# Minibinder designs for a zinc finger CGNR domain-containing protein

The target is a zinc finger CGNR domain-containing protein from Rhodospirillales.

Target sequence: MTWPLQLRFVPDLAALYRVLMRLEEGERASRDLDADVFEALGWRVLRDRWMALSPLSRTALPLPSASRRSDCAALVLPPRWDWSAGMRSGRAFAWCRSEHPEGHPDLLWFEAISPAVPALALLKAGLHARRALLLRESEAGCCLPADRWTCDCGWVGPRDAARADACPDCRRQIHEAAA

Starting binder: METNKEILKKAKKYMKKLRKKIKKKFDVKHVFRGIYYSKRKRIFYFYLDNGETIELNLKEFKKLIK

Backbone model:
Amino acid sequence: MTWPLQLRFVPDLAALYRVLMRLEEGERASRDLDADVFEALGWRVLRDRWMALSPLSRTALPLPSASRRSDCAALVLPPRWDWSAGMRSGRAFAWCRSEHPEGHPDLLWFEAISPAVPALALLKAGLHARRALLLRESEAGCCLPADRWTCDCGWVGPRDAARADACPDCRRQIHEAAA
Amino acid sequence: METNKEILKKAKKYMKKLRKKIKKKFDVKHVFRGIYYSKRKRIFYFYLDNGETIELNLKEFKKLIK
Repeated sequence: MTWPLQLRFVPDLAALYRVLMRLEEGERASRDLDADVFEALGWRVLRDRWMALSPLSRTALPLPSASRRSDCAALVLPPRWDWSAGMRSGRAFAWCRSEHPEGHPDLLWFEAISPAVPALALLKAGLHARRALLLRESEAGCCLPADRWTCDCGWVGPRDAARADACPDCRRQIHEAAA
Repeated sequence: METNKEILKKAKKYMKKLRKKIKKKFDVKHVFRGIYYSKRKRIFYFYLDNGETIELNLKEFKKLIK
């Protein structure tokens, strides 16, 4: 099954917070938890077959086992983020961070622990990261100029605030924001 | 005025000290979960496990890492 390019996958900040608090309270791995995670991030989950409509694919894909597998949990992260998840002294520890080209570090570092499952630790860290980004985008959206241009480093501003096609912060190429 | 690159380099260098001083100054009882730096506003956001956020502007940040 494929869907049109205009299909939007809009994160739900309130749902994300509720899932995060369930994770912080120690909820165990389950397919329902997997579904709730990705639905909070704007995916569309078909629970009768555990399939998902996702921005990662033009076709429906199996709902990732994010609460059980760290590589599936990592799918909650923005593109090009670094992450790690593993066991340390009987407890799971995970971290994730954004990287930017040319060594300009974006200080977007998130971490978490879980009693026994590295995937749950990474979900916790990654969803806090996604919530932080959404909170900052929500504030920026209220203040963004009509003439919006963006850079992958997080800069947003009017076209005339950038010389040539270069980002004022990191000098990478800027892009016109989608309406 | 320091660039965002210079500010982030300092934050990485002094991260442990920064976390410790934030916990003490704000009497933080909740567990640290993350940090975000807004390049546009030049503000640090610290995120806690209960979803609360602590904000530091650059003046406050520099005072804490002295």

Every structure and binding effect described here is computed, not measured.

## Design 1

If the starting binder, the first parent, acquires Leu8 to Phe, Asp27 to Lys and Glu55 to Arg, the complex is predicted to be less stable. In the first helix, Phe8 touches target Leu107 just as leucine does. Lys27 makes no lasting contact, while Arg55 gains a salt bridge to target Glu139. These contacts do not explain the decline.

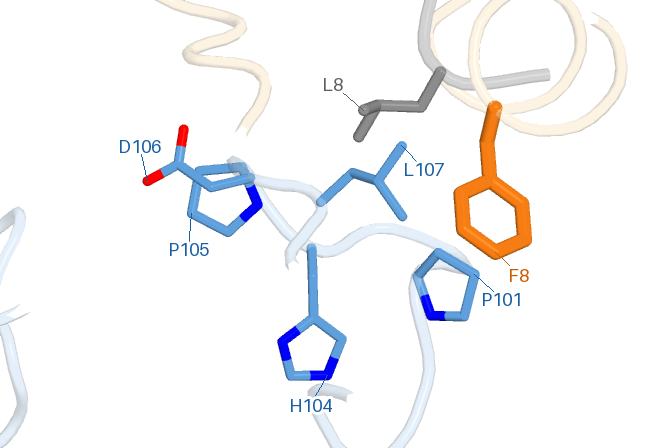
Leu8 to Phe near target Pro105 and Leu107, with the old side chain gray, the new one orange and target residues blue. Throughout, dashed lines are the polar contacts of just the one model drawn; some don't hold up in repeat predictions, and the text doesn't count them.

## Design 2

With Arg33 to Gln and Tyr37 to Ser, both in the first strand, modelled binding falls far below the parent's. No reliable bound arrangement emerges. The parent's Arg33 forms a salt bridge with target Glu24 and lies against target Ala112 and His128. Glutamine is shorter and uncharged, a plausible cause, although serine also removes a ring that grazes target Leu107.

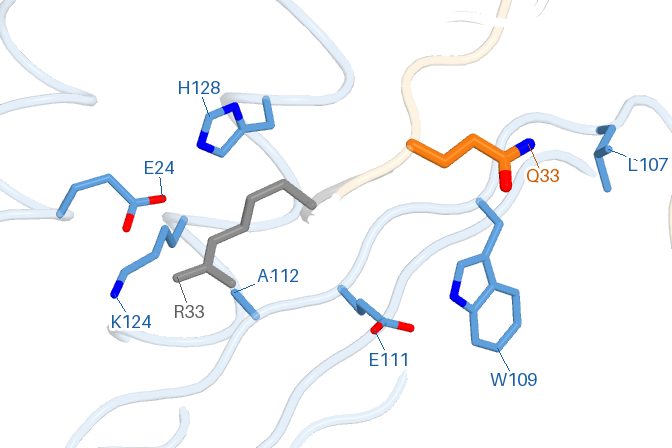
Arg33 to Gln, overlaid on the parent's pose, near target Glu24, Glu111 and His128.

## Design 3

The variant with Tyr36 to Phe and Lys39 to Asn is predicted to bind far worse than the parent. The model cannot place it with confidence. In the parent, first-strand Tyr36 rests on target Leu108, Leu133 and Arg136, while loop residue Lys39 only brushes the target. Phenylalanine keeps the ring, so the hydroxyl may matter, but either swap could be responsible.

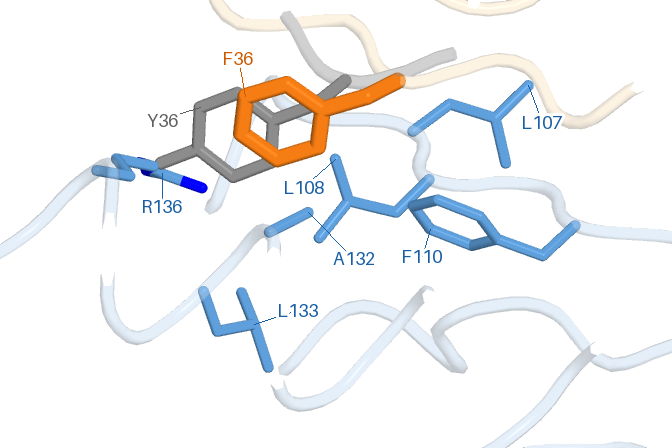
Tyr36 to Phe near target Leu108, Leu133 and Arg136.

## Design 4

For Tyr36 to Phe with Tyr45 to Met, predicted binding strength shrinks sharply. Phe36 leaves target Leu108 and Leu133 and sits against target Asp106 and Arg136. In the second strand, Met45 gives up tyrosine's contact with target Arg136, and binder Tyr47 loses its hydrogen bond to that arginine. A second loss with Phe36 casts suspicion on it without isolating it.

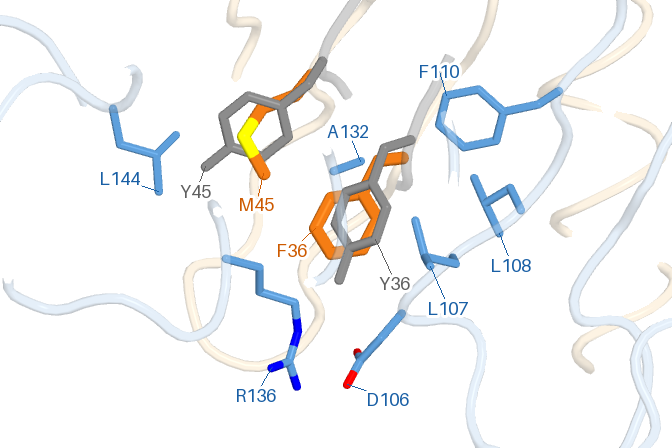
Tyr36 to Phe and Tyr45 to Met near target Asp106, Leu108 and Arg136, with the old binder overlaid on the new pose.

## Design 5

Given Leu8 to Phe and Lys12 to Ile, the complex is expected to be more stable. Phe8 now spans target Leu107, Leu108 and Trp109, and Ile12 lies against Trp109, whereas lysine touches target Pro105. Binder Tyr36 also gains a hydrogen bond to target Asp106. Phe8 has no such reach in design 1, so the two swaps may cooperate to cover this hydrophobic patch. This design becomes the parent.

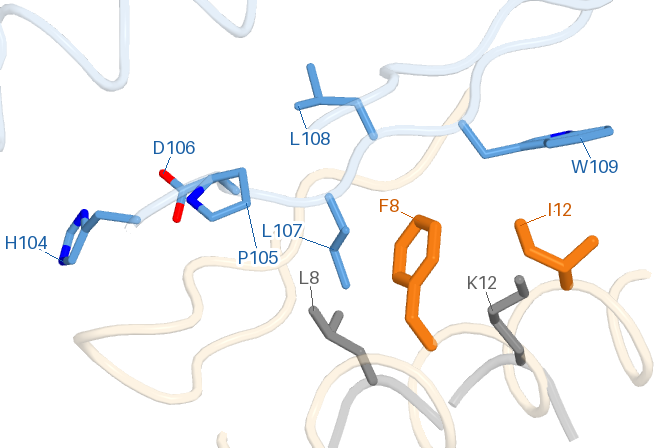
Leu8 to Phe and Lys12 to Ile near target Leu107, Leu108 and Trp109.

## Design 6

With Arg33 to Asn, Arg40 to Met and Leu48 to Glu in place, the binder appears in the model to fall well short of the parent. Asn33 retains the backbone hydrogen bond to target Glu111 but loses the salt bridge to target Glu24 and the packing on target Ala112 and His128. Backbone pairing alone seems insufficient. Positions 40 and 48 are peripheral, though a charge replacing Leu48 could also unsettle the binder's fold.

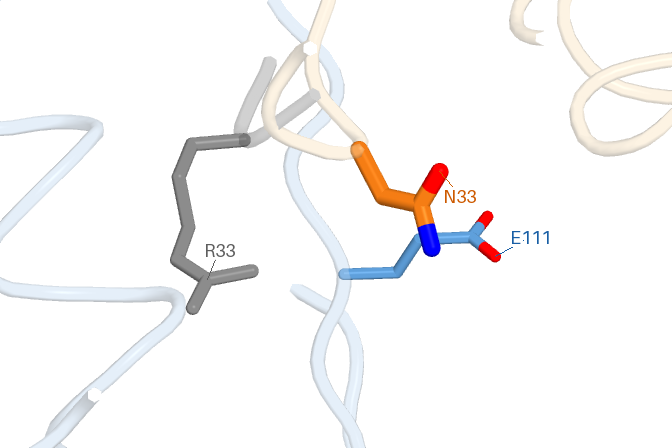
Arg33 to Asn near target Glu111, with the old binder overlaid on the new pose.

## Design 7

The variant carrying Ile12 to Arg, Arg33 to Leu and Asp49 to Ser has far weaker computed binding than the parent. Leu33 still touches target His128 but cannot pair with target Glu24. Arg12 stays against target Trp109 and bridges to target Glu99, yet brings its positive charge close to target Arg97. Ser49 only skims the surface. The missing Arg33 salt bridge and the new repulsion are both plausible costs.

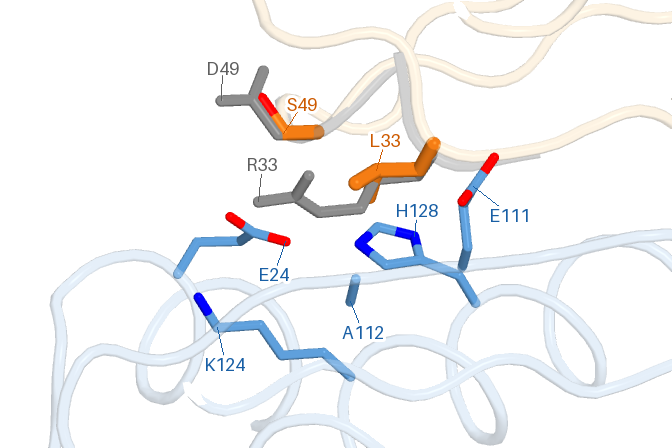
Arg33 to Leu and Asp49 to Ser near target Glu24, Lys124 and His128.

## Design 8

For Ile35 to Phe, Tyr47 to Phe and Asn50 to Tyr, modelled affinity drops steeply. Phe35 adds packing on target Trp109, and Tyr50 on target Met21. Phe47 remains on target Phe110 and Ala132 without tyrosine's hydrogen bond to target Arg136. Meanwhile, binder Met15 loses target Trp109, and binder Tyr36 loses target Leu133 and its bond to target Asp106. The added bulk may displace better contacts than it creates.

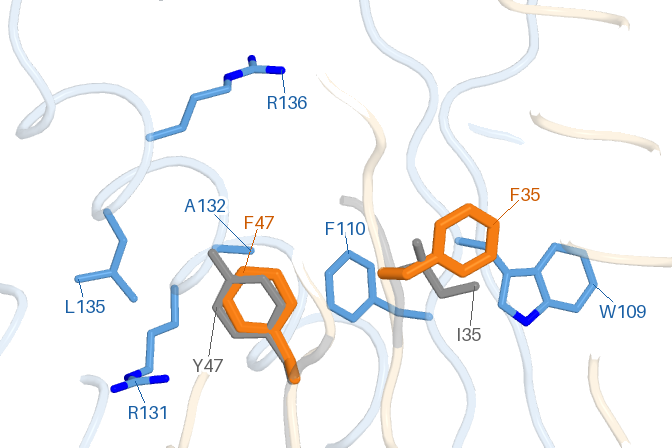
Tyr47 to Phe and Ile35 to Phe near target Trp109, Phe110 and Arg136.

## Design 9

If the binder takes on Asp49 to Ser and Glu55 to Tyr, the complex should be about as stable as before, by prediction. Serine removes a negative charge beside target Glu24 but also gives up packing against it, effects that may cancel. Position 55 only grazes target Arg136 either way. The parent stays, and Ser49 looks an unlikely cause of the loss in design 7.

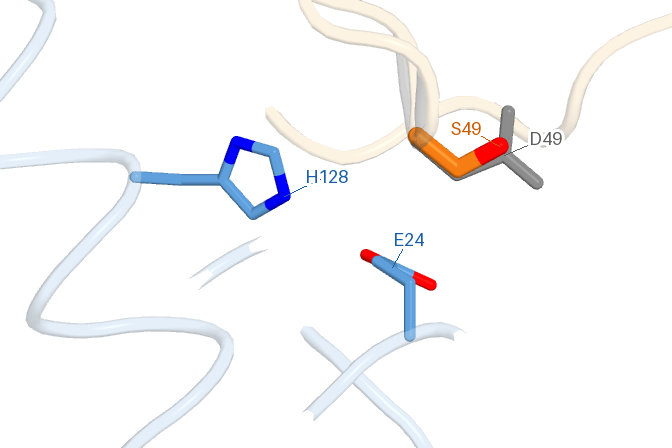
Asp49 to Ser near target Glu24 and His128, with the old binder overlaid on the new pose.

## Design 10

With Tyr36 to Glu and Ser38 to Tyr, the binder is predicted to underperform the parent badly. Its position on the target becomes uncertain. Glutamate would replace a ring resting on target Leu108, Ala132 and Leu133 with a charge near target Asp106, probably a poor fit. Tyr38 may also crowd a spot where serine just brushes that aspartate.

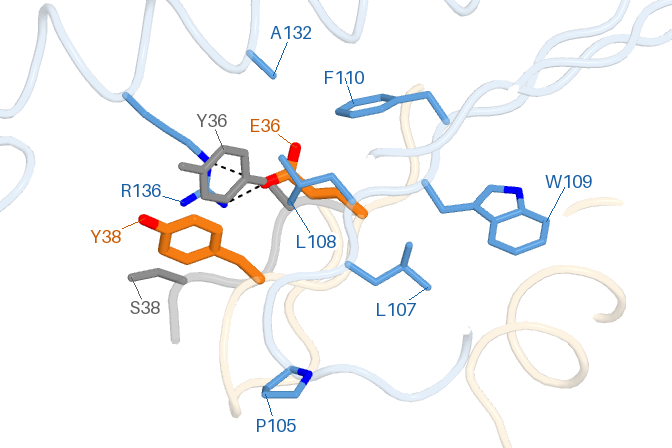
Tyr36 to Glu and Ser38 to Tyr near target Leu108, Ala132 and Arg136.

## Design 11

The variant with Phe8 to Leu and Asn50 to Glu is judged by the model to bind much worse than the parent. Leu8 keeps target Leu107 but no longer reaches target Leu108 or Trp109, and binder Lys39 loses its hydrogen bond to the backbone of target Pro105. Glu50 preserves the backbone bond to target Tyr17. This supports a role for the Phe8 ring, although the added charge may contribute.

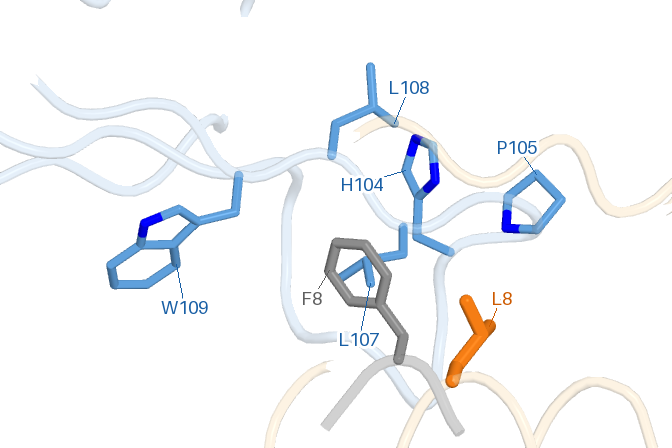
Phe8 to Leu near target Leu107, Leu108 and Trp109.

## Design 12

For Asn4 to Ala, Ile12 to Tyr and Tyr37 to Trp, predicted binding weakens. Ala4 remains marginal, and Trp37 keeps tyrosine's backbone pairing and packing with target Leu107. Tyr12 holds on to target Trp109 and adds a hydrogen bond to target Arg97. Binder Lys39 again loses its bond to target Pro105, perhaps because the larger rings shift the fit, but the contacts offer no clear cause.

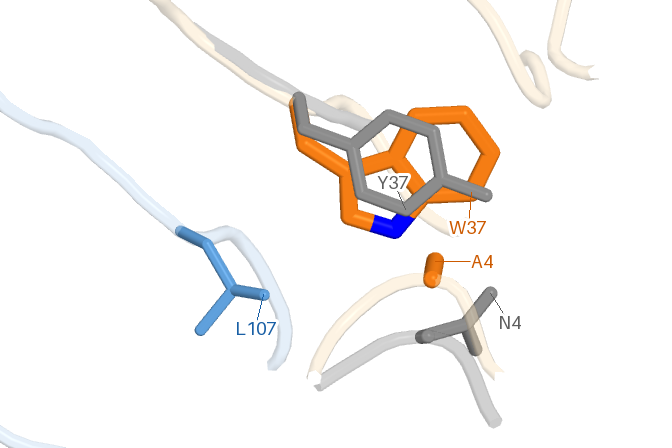
Tyr37 to Trp and Asn4 to Ala near target Leu107.

## Design 13

Should the binder acquire Lys5 to Asn, Tyr47 to Val and Asn50 to Ser, the modelled complex becomes less stable. Val47 touches target Phe110 and His128 but loses target Ala132 and Arg136. Asn5 gives up a glancing contact, and Ser50 keeps the backbone bond to target Tyr17. Binder Phe8 also slips off target Trp109, and binder Tyr36 off target Asp106. Valine may fill its site less well than a flat ring.

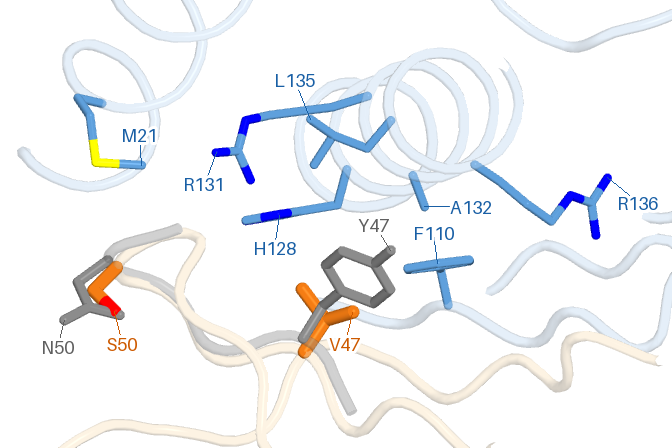
Tyr47 to Val and Asn50 to Ser near target Phe110, His128 and Ala132.

## Design 14

With Lys9 to Glu, Tyr37 to Phe and Tyr47 to His in place, the binder is predicted to outbind the parent. Lysine makes no lasting contact, whereas Glu9 forms a salt bridge with target Arg97, the likeliest source of the gain. Phe37 keeps its contacts with target Leu107. His47 stays on target Phe110 and Ala132 without bonding to target Arg136, so that bond seems dispensable and an incomplete explanation for design 8. All three swaps pass into the new parent.

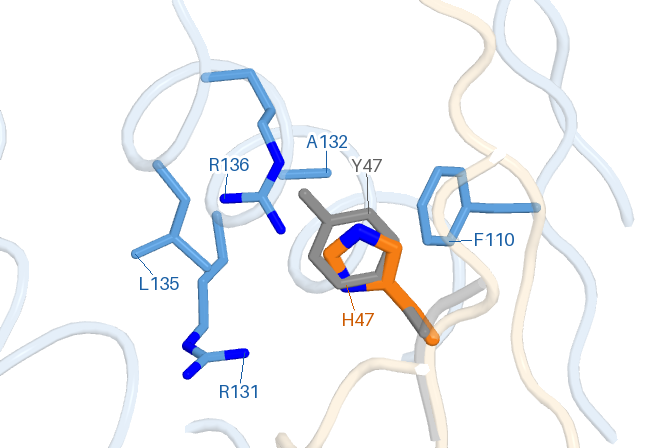
Tyr47 to His near target Phe110, Ala132 and Arg136.

## Design 15

The variant with Ser38 to Arg and Glu55 to Arg is computed to bind far more weakly than the parent. No dependable model of the complex results. In the parent, Ser38 lightly touches target Asp106 and Glu55 has no lasting contact, so lost contacts explain little. Position 38 may lack room, as design 10 also suggests, but Arg55 likewise accompanies the decline in design 1.

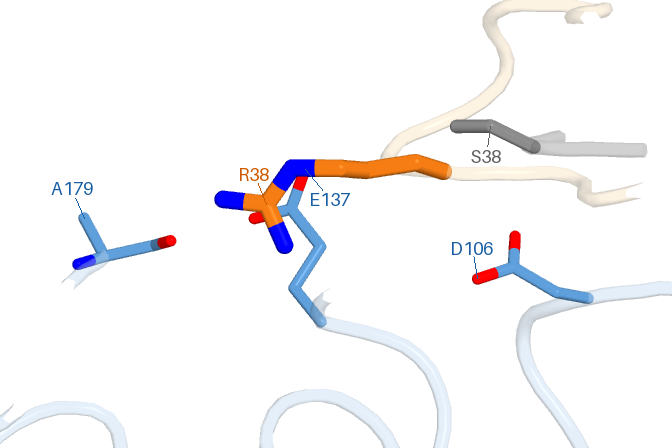
Ser38 to Arg, overlaid on the parent's pose, near target Asp106, Glu137 and Ala179.

## What this target wants

Design 14 is the best overall, with a confidently modelled interface and predicted binding far better than the start. It carries Leu8 to Phe, Lys9 to Glu, Lys12 to Ile, Tyr37 to Phe and Tyr47 to His.

Final binder: METNKEIFEKAIKYMKKLRKKIKKKFDVKHVFRGIYFSKRKRIFYFHLDNGETIELNLKEFKKLIK

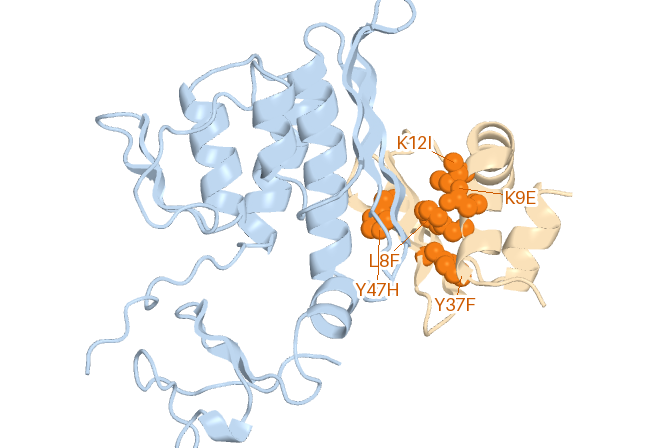
The final complex, with the target pale blue, the binder pale orange and side chains that differ from the start as orange spheres.

The predictions favor a binder strand whose residues 33, 35 and 37 pair through the backbone with target Glu111, Trp109 and Leu107. On that strand they favor Arg33, reaching target Glu24, and Tyr36, resting on target Leu108 and Leu133 while bonding to target Asp106. Every design replacing either is predicted to bind far worse, though always with other swaps present.

On the binder's first helix, the models prefer hydrophobic Phe8, Ile12 and Met15 over the patch around target Trp109, flanked by Glu9 opposite target Arg97 and Arg19 opposite target Glu111. In the second strand, they favor Tyr45 against target Arg136, and histidine or tyrosine at 47 against target Phe110 and Ala132.

Binder positions 49 and 55 tolerate serine and tyrosine together. The predictions argue against a positive charge at 12, arginine at 55, and larger side chains at 35 or 38, with the caution that none of these was tested alone.